Editing a minibinder against a PRC-barrel-like protein from Propionibacterium

Target sequence: MSEHGDHGGRDEGTAPGKALAGARVMDESGVLIGRALGFWQDEDTGVLTFVGVRDGVLGSRRHLIPLAAAEIGYERIDVPYSRSQVMASPAFEAGRAVLDEDEAAVCVHYGLTSPTPWLE

Starting binder, 66 residues: MSKVEKVIKKFKKRTKSPRVKKAADELLKKIEELEKEGIFEGAVVLANFKFLYVYINGKLFPIPIR

The two are predicted to dock like this:
Amino acid sequence: MSEHGDHGGRDEGTAPGKALAGARVMDESGVLIGRALGFWQDEDTGVLTFVGVRDGVLGSRRHLIPLAAAEIGYERIDVPYSRSQVMASPAFEAGRAVLDEDEAAVCVHYGLTSPTPWLE
Amino acid sequence: MSKVEKVIKKFKKRTKSPRVKKAADELLKKIEELEKEGIFEGAVVLANFKFLYVYINGKLFPIPIR
């Protein structure tokens, strides 16, 4: 049964999600981009493929940052992108399902052919 | 079977590395044991070009992709 709308943060309600909830997302120069506000799961594989960060101080929208090239640490995620590159990427309303076209747009922004290029 | 177990099995099927296949089997067994003991709280997976990161009950178990 598919769920639409309010997932309440994709990692909420599971213990493994708490391990990464609120992780510091750091840009390529070690500058804080924002706190992890949710993780996007690929429907086919179940793999977490993006982390969300807030669009600005008061924004209700999230930028999706690919995890494929990220370095995963303890409560910290380092991405090989600048903060300005992230803030220029497409932003999406929290809790809204991301369509294939939206995902593709994010992948194009970051030069990825898919969210899981390591599976190729 | 959970989504995480399905992902680990798919990865095990795709890898050509015996070492990685063995690591995948060990994690599947660990999840099964936790479920049998009634203490499994959940698992999530993420990956990059170097590792499959499997979180089981909030603890990280990385598996090298190669």

The target site is largely nonpolar. The binder's first strand lies against target Pro16, Val47, Leu48, Leu67 and Ile72, and the following loop meets Ala68 through Glu71. Its second strand reaches target Leu20, while its helix runs from Gln41 toward Trp118 and Leu119. All structures and binding effects here are computed, not measured, and may be mistaken.

Each step is compared with the parent sequence, the best design so far. Edited residues belong to the binder, and the residues they touch belong to the target.

1. Q: Methionine goes in place of Val45, a first-strand residue that touches Val47 and shares a backbone hydrogen bond with Leu48. True or false: the variant is predicted to bind less tightly. A: False; predicted binding is roughly equal, and the parent stays. Methionine keeps both contacts and adds Gly46, but binder Phe49 loses Ala68 and Ala69, perhaps cancelling any gain.

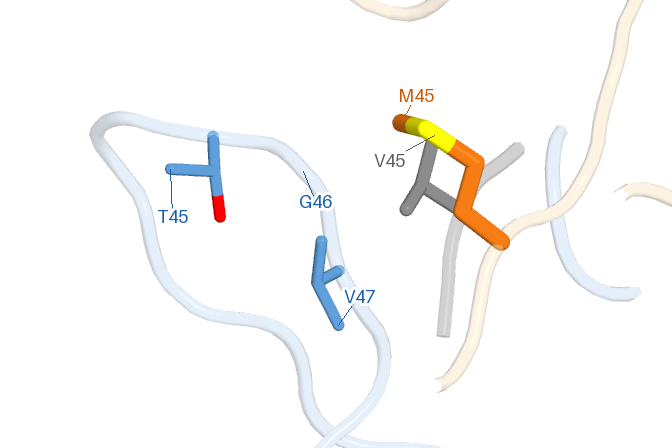
Methionine in place of Val45 near target Gly46 and Val47, with old side chains gray, new ones orange and target residues blue. These views use one predicted model apiece and draw its polar contacts as dashes; the discussion ignores those that don't recur across predictions.

2. Q: Is binding preserved with isoleucine in place of Ala43, valine in place of Leu52 and methionine in place of Ile65? Strand residue Ala43 has no lasting contact, strand residue Leu52 grazes Trp118, and loop residue Ile65 rests against it. A: No, predicted binding is reduced, so the parent stays. No reliable pose emerges, and no single edit can be blamed.

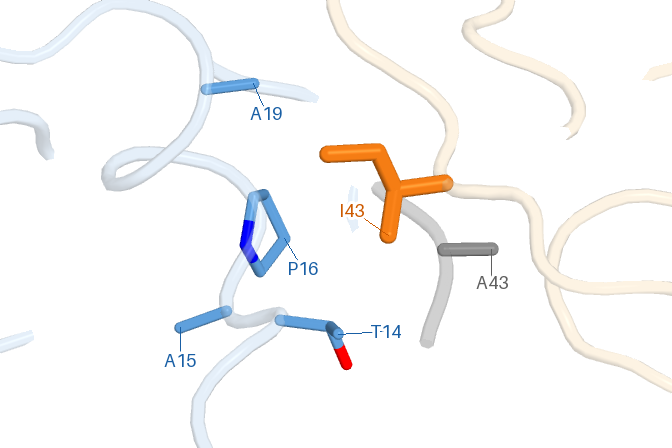
Isoleucine in place of Ala43, with target Ala15, Pro16 and Ala19.

3. Q: Ala47, on the first strand, touches Trp118; loop residue Asn48 touches Ala68 and hydrogen-bonds to the Ala70 backbone. Before ordering, should we expect isoleucine in place of Ala47 and threonine in place of Asn48 to hurt binding? A: No, the pair is predicted to help and enters the parent sequence. Isoleucine reaches Val47, Pro117, Trp118 and Leu119, while threonine keeps only Ala68. Fuller nonpolar packing plausibly outweighs the lost hydrogen bond, though neither edit is tested alone.

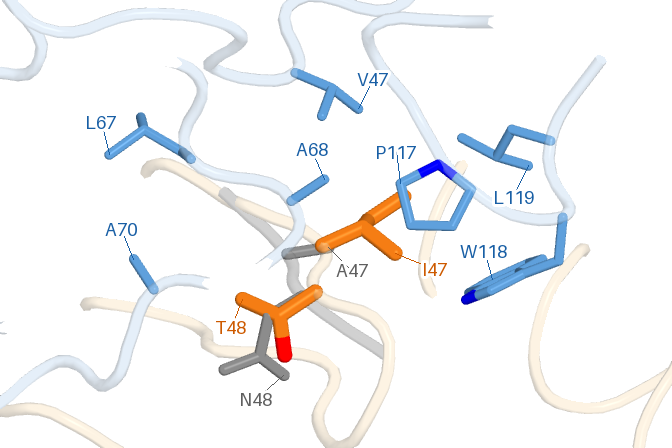
Isoleucine in place of Ala47 and threonine in place of Asn48, near target Val47, Ala68 and Trp118.

4. Q: Arg14, on the helix, hydrogen-bonds to the Trp118 backbone; strand residue Leu46 sits against Leu48, Leu67 and Ile72. How do lysine in place of Arg14 and tyrosine in place of Leu46 affect the favourability of binding? A: It is predicted to fall sharply, and both are dropped. The pose is uncertain. A bulky ring with a hydroxyl may suit this greasy patch poorly, but lysine could contribute too.

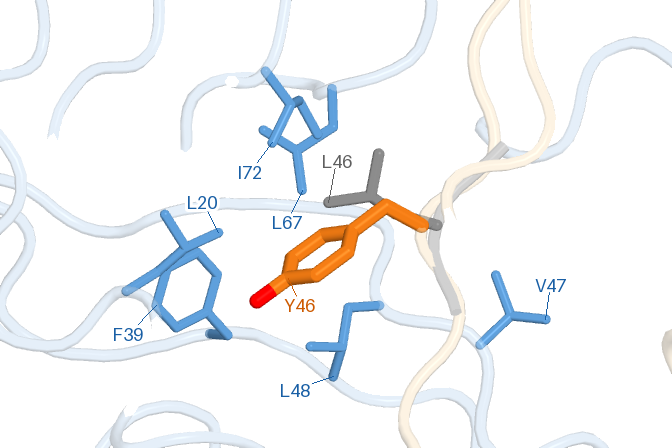
Tyrosine in place of Leu46, with target Leu48, Leu67 and Ile72.

5. Q: Leu52, on the second strand, now has no persistent target contact. What would you expect alanine in place of Leu52 to do to binding? A: It is predicted to weaken it greatly; the parent stands. The prediction yields no dependable pose. Leucine may support the binder's own fold, which would also fit the loss in step 2, where it shrinks to valine.

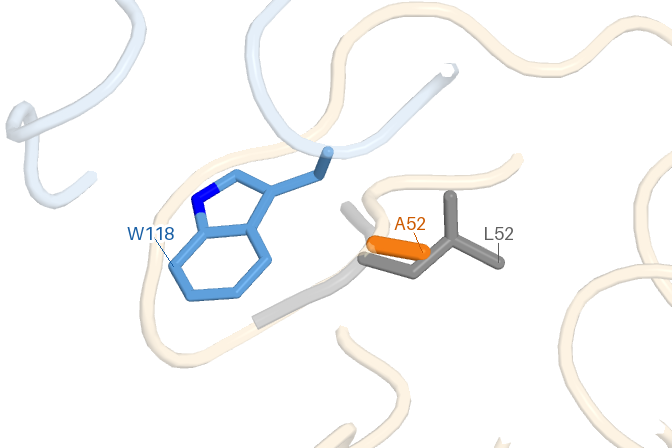
Alanine in place of Leu52, with target Trp118.

6. Q: Helix residue Phe11 has no stable contact. Loop residue Phe49 touches Ala68, Ala69, Leu112 and Pro117 and makes a backbone hydrogen bond with Ala68. True or false: methionine in place of Phe11 with tyrosine in place of Phe49 weakens predicted binding. A: False; it is about the same, and neither is kept. Methionine stays clear of the target, and tyrosine loses only Leu112, so the ring seems to do much the same job.

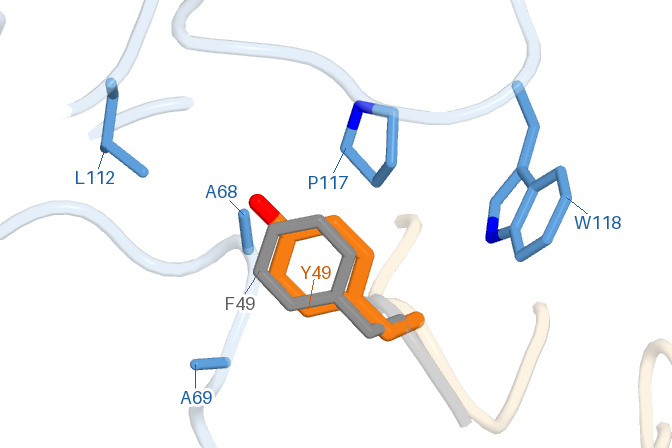
Tyrosine in place of Phe49, with target Ala68, Ala69, Leu112 and Pro117.

7. Q: Is binding preserved with tyrosine in place of Val44, a strand residue touching Pro16 and Leu48, and leucine in place of Phe49, which lies against Ala68, Ala69, Leu112 and Pro117? A: Yes, essentially, in the prediction; the parent is unchanged. Tyrosine adds Gln41, while leucine trades the old contacts, including the backbone hydrogen bond, for Trp118. Gains and losses may balance.

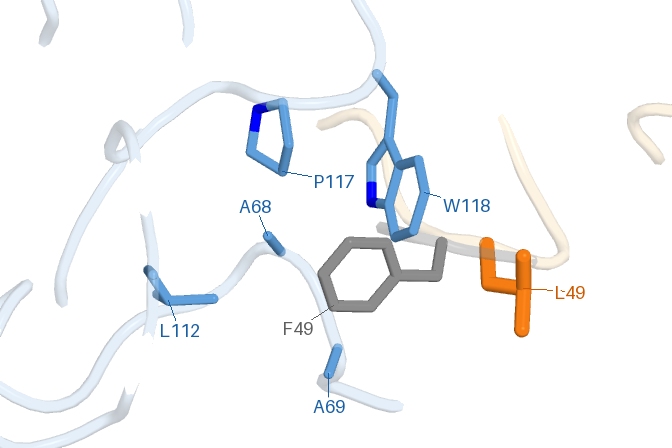
Leucine in place of Phe49, with target Ala68, Pro117 and Trp118.

8. Q: Tyr55, on the second strand, touches Ala19, Leu20 and Ile72. Would ordering phenylalanine in place of Tyr55 cost us binding? A: No, it is predicted to help, and it is carried forward. The ring now lies against Pro16 and Leu20. This lone edit removes just a hydroxyl, suggesting that the patch prefers a purely nonpolar ring.

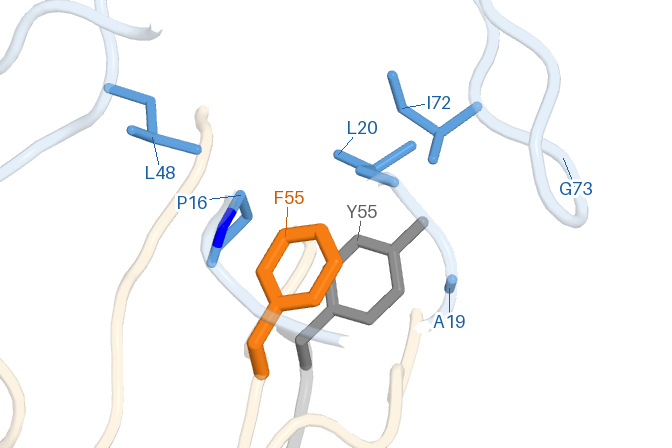
Phenylalanine in place of Tyr55, with target Pro16, Ala19, Leu20 and Ile72.

9. Q: How does the favourability of binding respond to alanine in place of Val4, tyrosine in place of Phe11 and methionine in place of Phe51? Of these, only Phe11 now contacts the target, at Trp118; Val4 is on the helix and Phe51 on the second strand. A: It is predicted to rise, and all three join the parent sequence. Tyrosine meets Leu119, while the others still make no steady contact. These contacts do not clearly explain the gain.

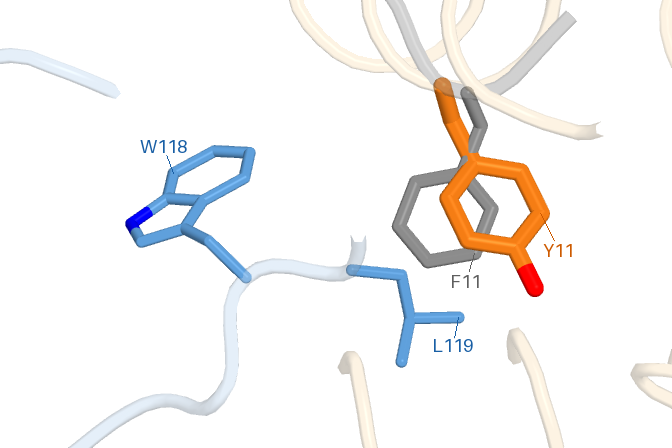
Tyrosine in place of Phe11, with target Trp118 and Leu119.

10. Q: Helix residue Lys10 brushes Trp118; strand residue Tyr53 lies against Ile72 and hydrogen-bonds to its backbone. What do you expect from serine in place of Lys10 and arginine in place of Tyr53? A: Much weaker predicted binding, so both are discarded. Serine still brushes Trp118, and arginine keeps the hydrogen bond but loses the packing. The ring's cover over Ile72 probably matters, though serine may share responsibility.

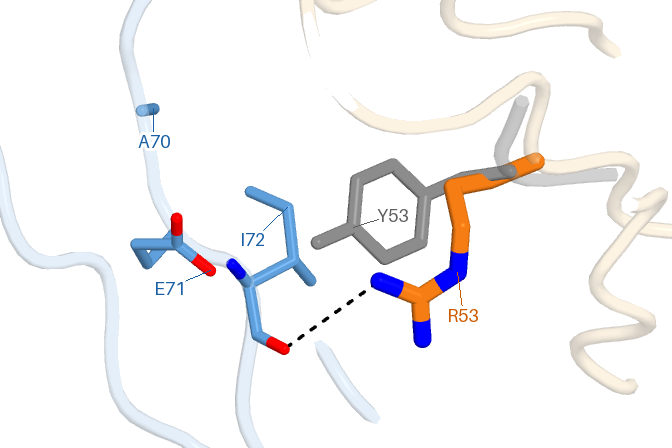
Arginine in place of Tyr53, with target Glu71 and Ile72.

11. Q: Met1, at the binder's tip, has no regular contact, and loop residue Lys50 forms a salt bridge with Glu71. True or false: glutamate in place of Met1 with arginine in place of Lys50 is predicted to bind less tightly. A: False; it is predicted to bind more tightly and becomes the parent sequence. Arginine keeps the bridge, glutamate stays off the target, and binder Ile47 gains Thr116. Arginine's broad charged group may pair better with Glu71, but its share is not isolated.

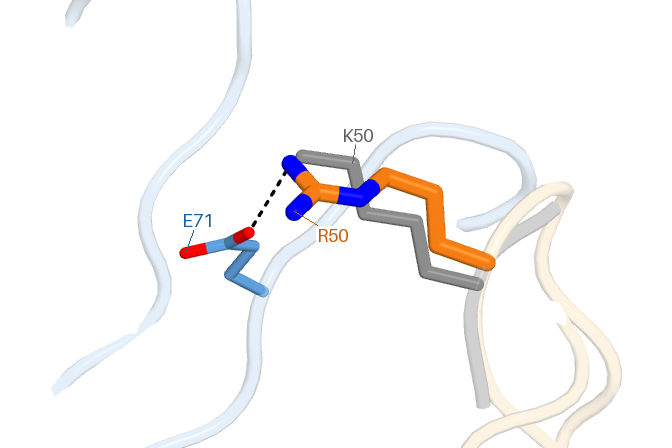
Arginine in place of Lys50, with target Glu71.

12. Q: Is binding preserved with isoleucine in place of Tyr11, phenylalanine in place of Leu46 and leucine in place of Ile47? Tyr11 touches Trp118 and Leu119; Leu46 touches Leu48, Leu67 and Ile72; Ile47 touches Thr116, Pro117 and Trp118. A: No, predicted binding drops, and the parent remains. Phenylalanine adds Leu20 and Phe39, but positions 11 and 47 both lose Trp118. The pose shifts, and binder Lys3 leaves Glu43, Asp44 and Thr45. The larger ring may be displacing the binder.

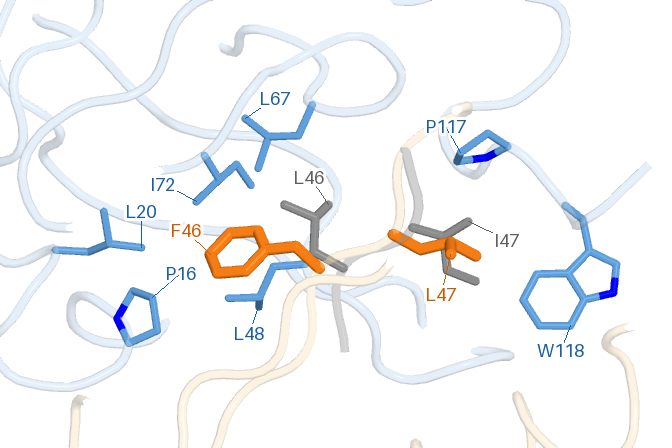
Phenylalanine in place of Leu46 and leucine in place of Ile47, near target Leu20, Leu48 and Trp118.

13. Q: Arg14 now rests against Leu119. Before it goes on the order sheet, does tryptophan in place of Arg14 hurt binding? A: Yes, predicted binding suffers, and arginine stays. Tryptophan moves onto Trp118, which binder Val7 and Lys10 no longer touch, and binder Ile47 loses Thr116. The bulky ring may crowd out its neighbours.

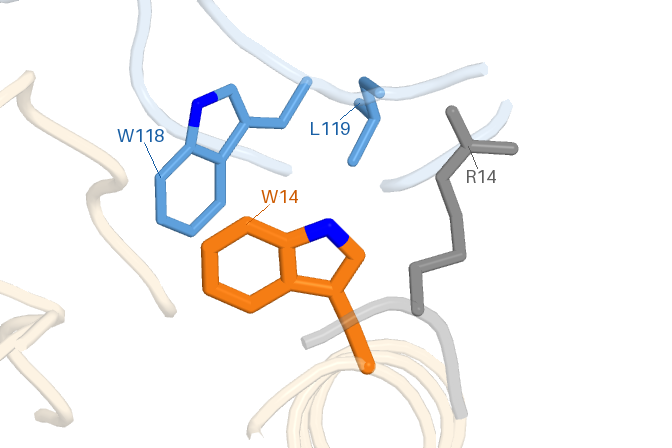
Tryptophan in place of Arg14, with target Trp118 and Leu119.

14. Q: Loop residue Thr15 skims Leu119, Ile47 lies against Thr116 through Trp118, and Thr48 touches Ala68. How do lysine in place of Thr15, leucine in place of Ile47 and methionine in place of Thr48 affect the favourability of binding? A: It is predicted to plunge, and none is retained. Without a trustworthy pose, contacts cannot explain why. Each edit removes a side chain branched near the backbone, which might alter local shape.

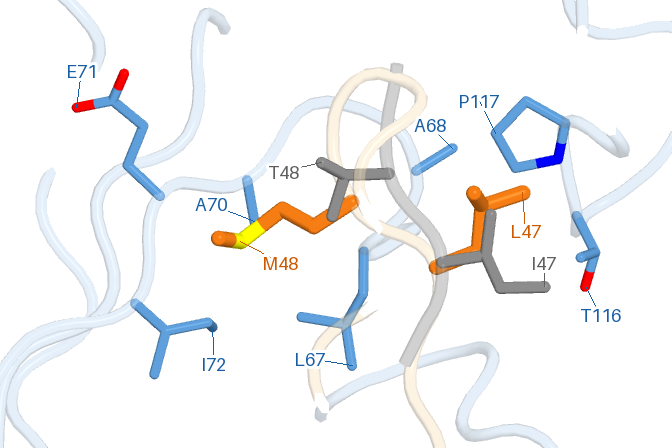
Leucine in place of Ile47 and methionine in place of Thr48, overlaid on the parent's pose near target Ala68, Thr116 and Pro117.

15. Q: What would you expect from phenylalanine in place of Leu46, leucine in place of Ile47 and methionine in place of Phe55? The first two have the contacts given in step 12, and Phe55 covers Pro16 and Leu20. A: Binding is predicted to be far weaker; the parent holds. Phenylalanine again adds Leu20 and Phe39, leucine swaps Thr116 for Val47, and methionine swaps Pro16 for Ala19. Binder Lys3 again loses Glu43 through Thr45, casting suspicion on the edits shared with step 12.

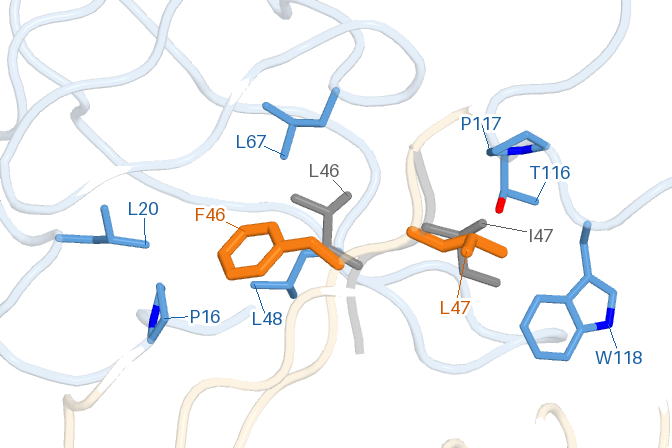
Phenylalanine in place of Leu46 and leucine in place of Ile47, with target Leu20, Leu67, Thr116 and Trp118.

16. Q: Arg50 pairs with Glu71, and Leu60, on the third strand, just reaches Ile72. True or false: leucine in place of Arg50 with glutamate in place of Leu60 weakens predicted binding. A: True, severely, and both are rejected. No pose is convincing. Leucine cannot form the salt bridge, and glutamate may bring unwelcome charge near Glu71 and Ile72; either could matter.

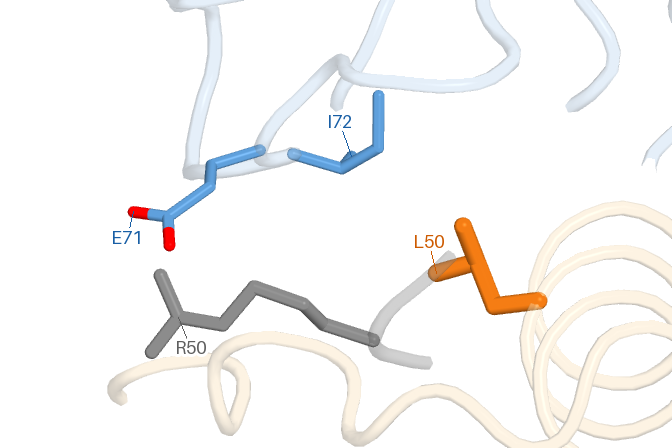
Leucine in place of Arg50, overlaid on the parent's pose beside target Glu71 and Ile72.

17. Q: Is binding preserved with phenylalanine in place of Val45, whose backbone hydrogen-bonds to Leu48, and valine in place of Ile47, which touches Thr116 through Trp118? A: No, predicted binding is greatly reduced, and the parent continues. Phenylalanine keeps the bond, and both new side chains touch target Val47. Position 47 loses Thr116, binder Val7 loses Val47, and binder Lys3 loses Asp44, hinting that the helix is disturbed.

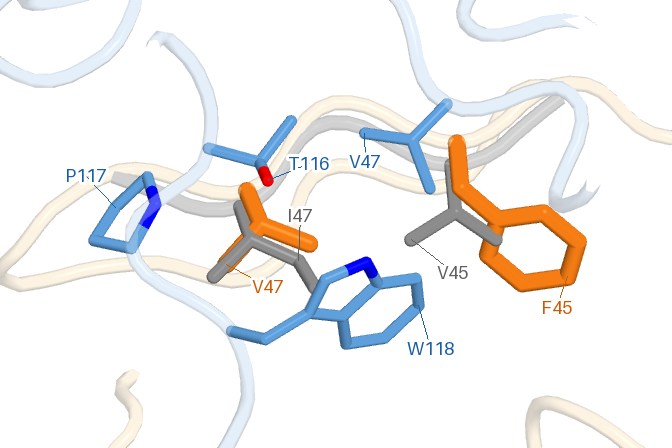
Valine in place of Ile47 and phenylalanine in place of Val45, with target Val47, Thr116 and Trp118.

18. Q: Would ordering phenylalanine in place of Val45 alone, at that backbone pairing with Leu48, hurt binding? A: Yes, predicted binding suffers badly, so valine stays. The pairing survives and the ring touches Val47, but binder Val7 loses that residue and binder Lys3 loses Asp44 and Thr45. Since flexible methionine is tolerated in step 1, rigid bulk probably pushes the helix aside. This edit could account for step 17 by itself.

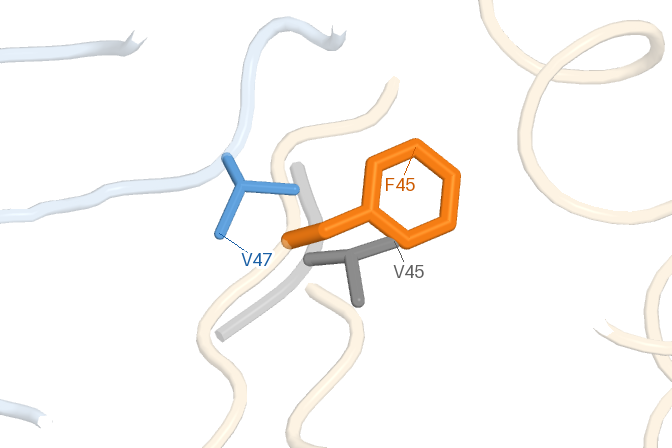
Phenylalanine in place of Val45, with target Val47.

The best design comes from step 11 and carries the edits of steps 3, 8, 9 and 11. It is predicted to bind far better than the start, with a confidently modelled interface.

Final binder: ESKAEKVIKKYKKRTKSPRVKKAADELLKKIEELEKEGIFEGAVVLITFRMLYVFINGKLFPIPIR

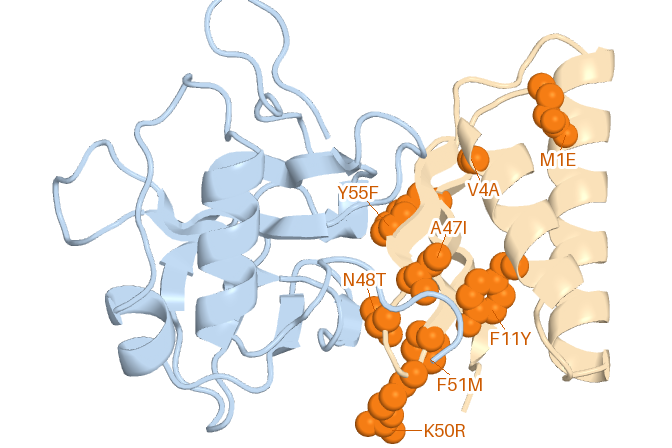
The final complex, with the target pale blue, the binder pale orange and side chains that differ from the start as orange spheres.

For this target, the predictions favor a snug nonpolar strand: binder Val45 pairing with the target's Leu48 backbone, Leu46 against Leu48, Leu67 and Ile72, and Ile47 against Thr116 through Trp118. Around it, they favor binder Phe55 over Pro16 and Leu20, Tyr53 over Ile72, and a positive charge at 50 facing Glu71. The binder's helix contributes Lys3 at target Glu43 through Thr45, and Val7, Lys10, Tyr11 and Arg14 around Trp118 and Leu119. Binder positions 44 and 49 appear more forgiving.

The clearest things to avoid are phenylalanine at binder position 45, tryptophan at 14 and alanine at 52, even though Leu52 hardly meets the target. Rings at 46, leucine at 47, arginine at 53 and loss of the charge at 50 are also disfavored, though only as parts of combined edits.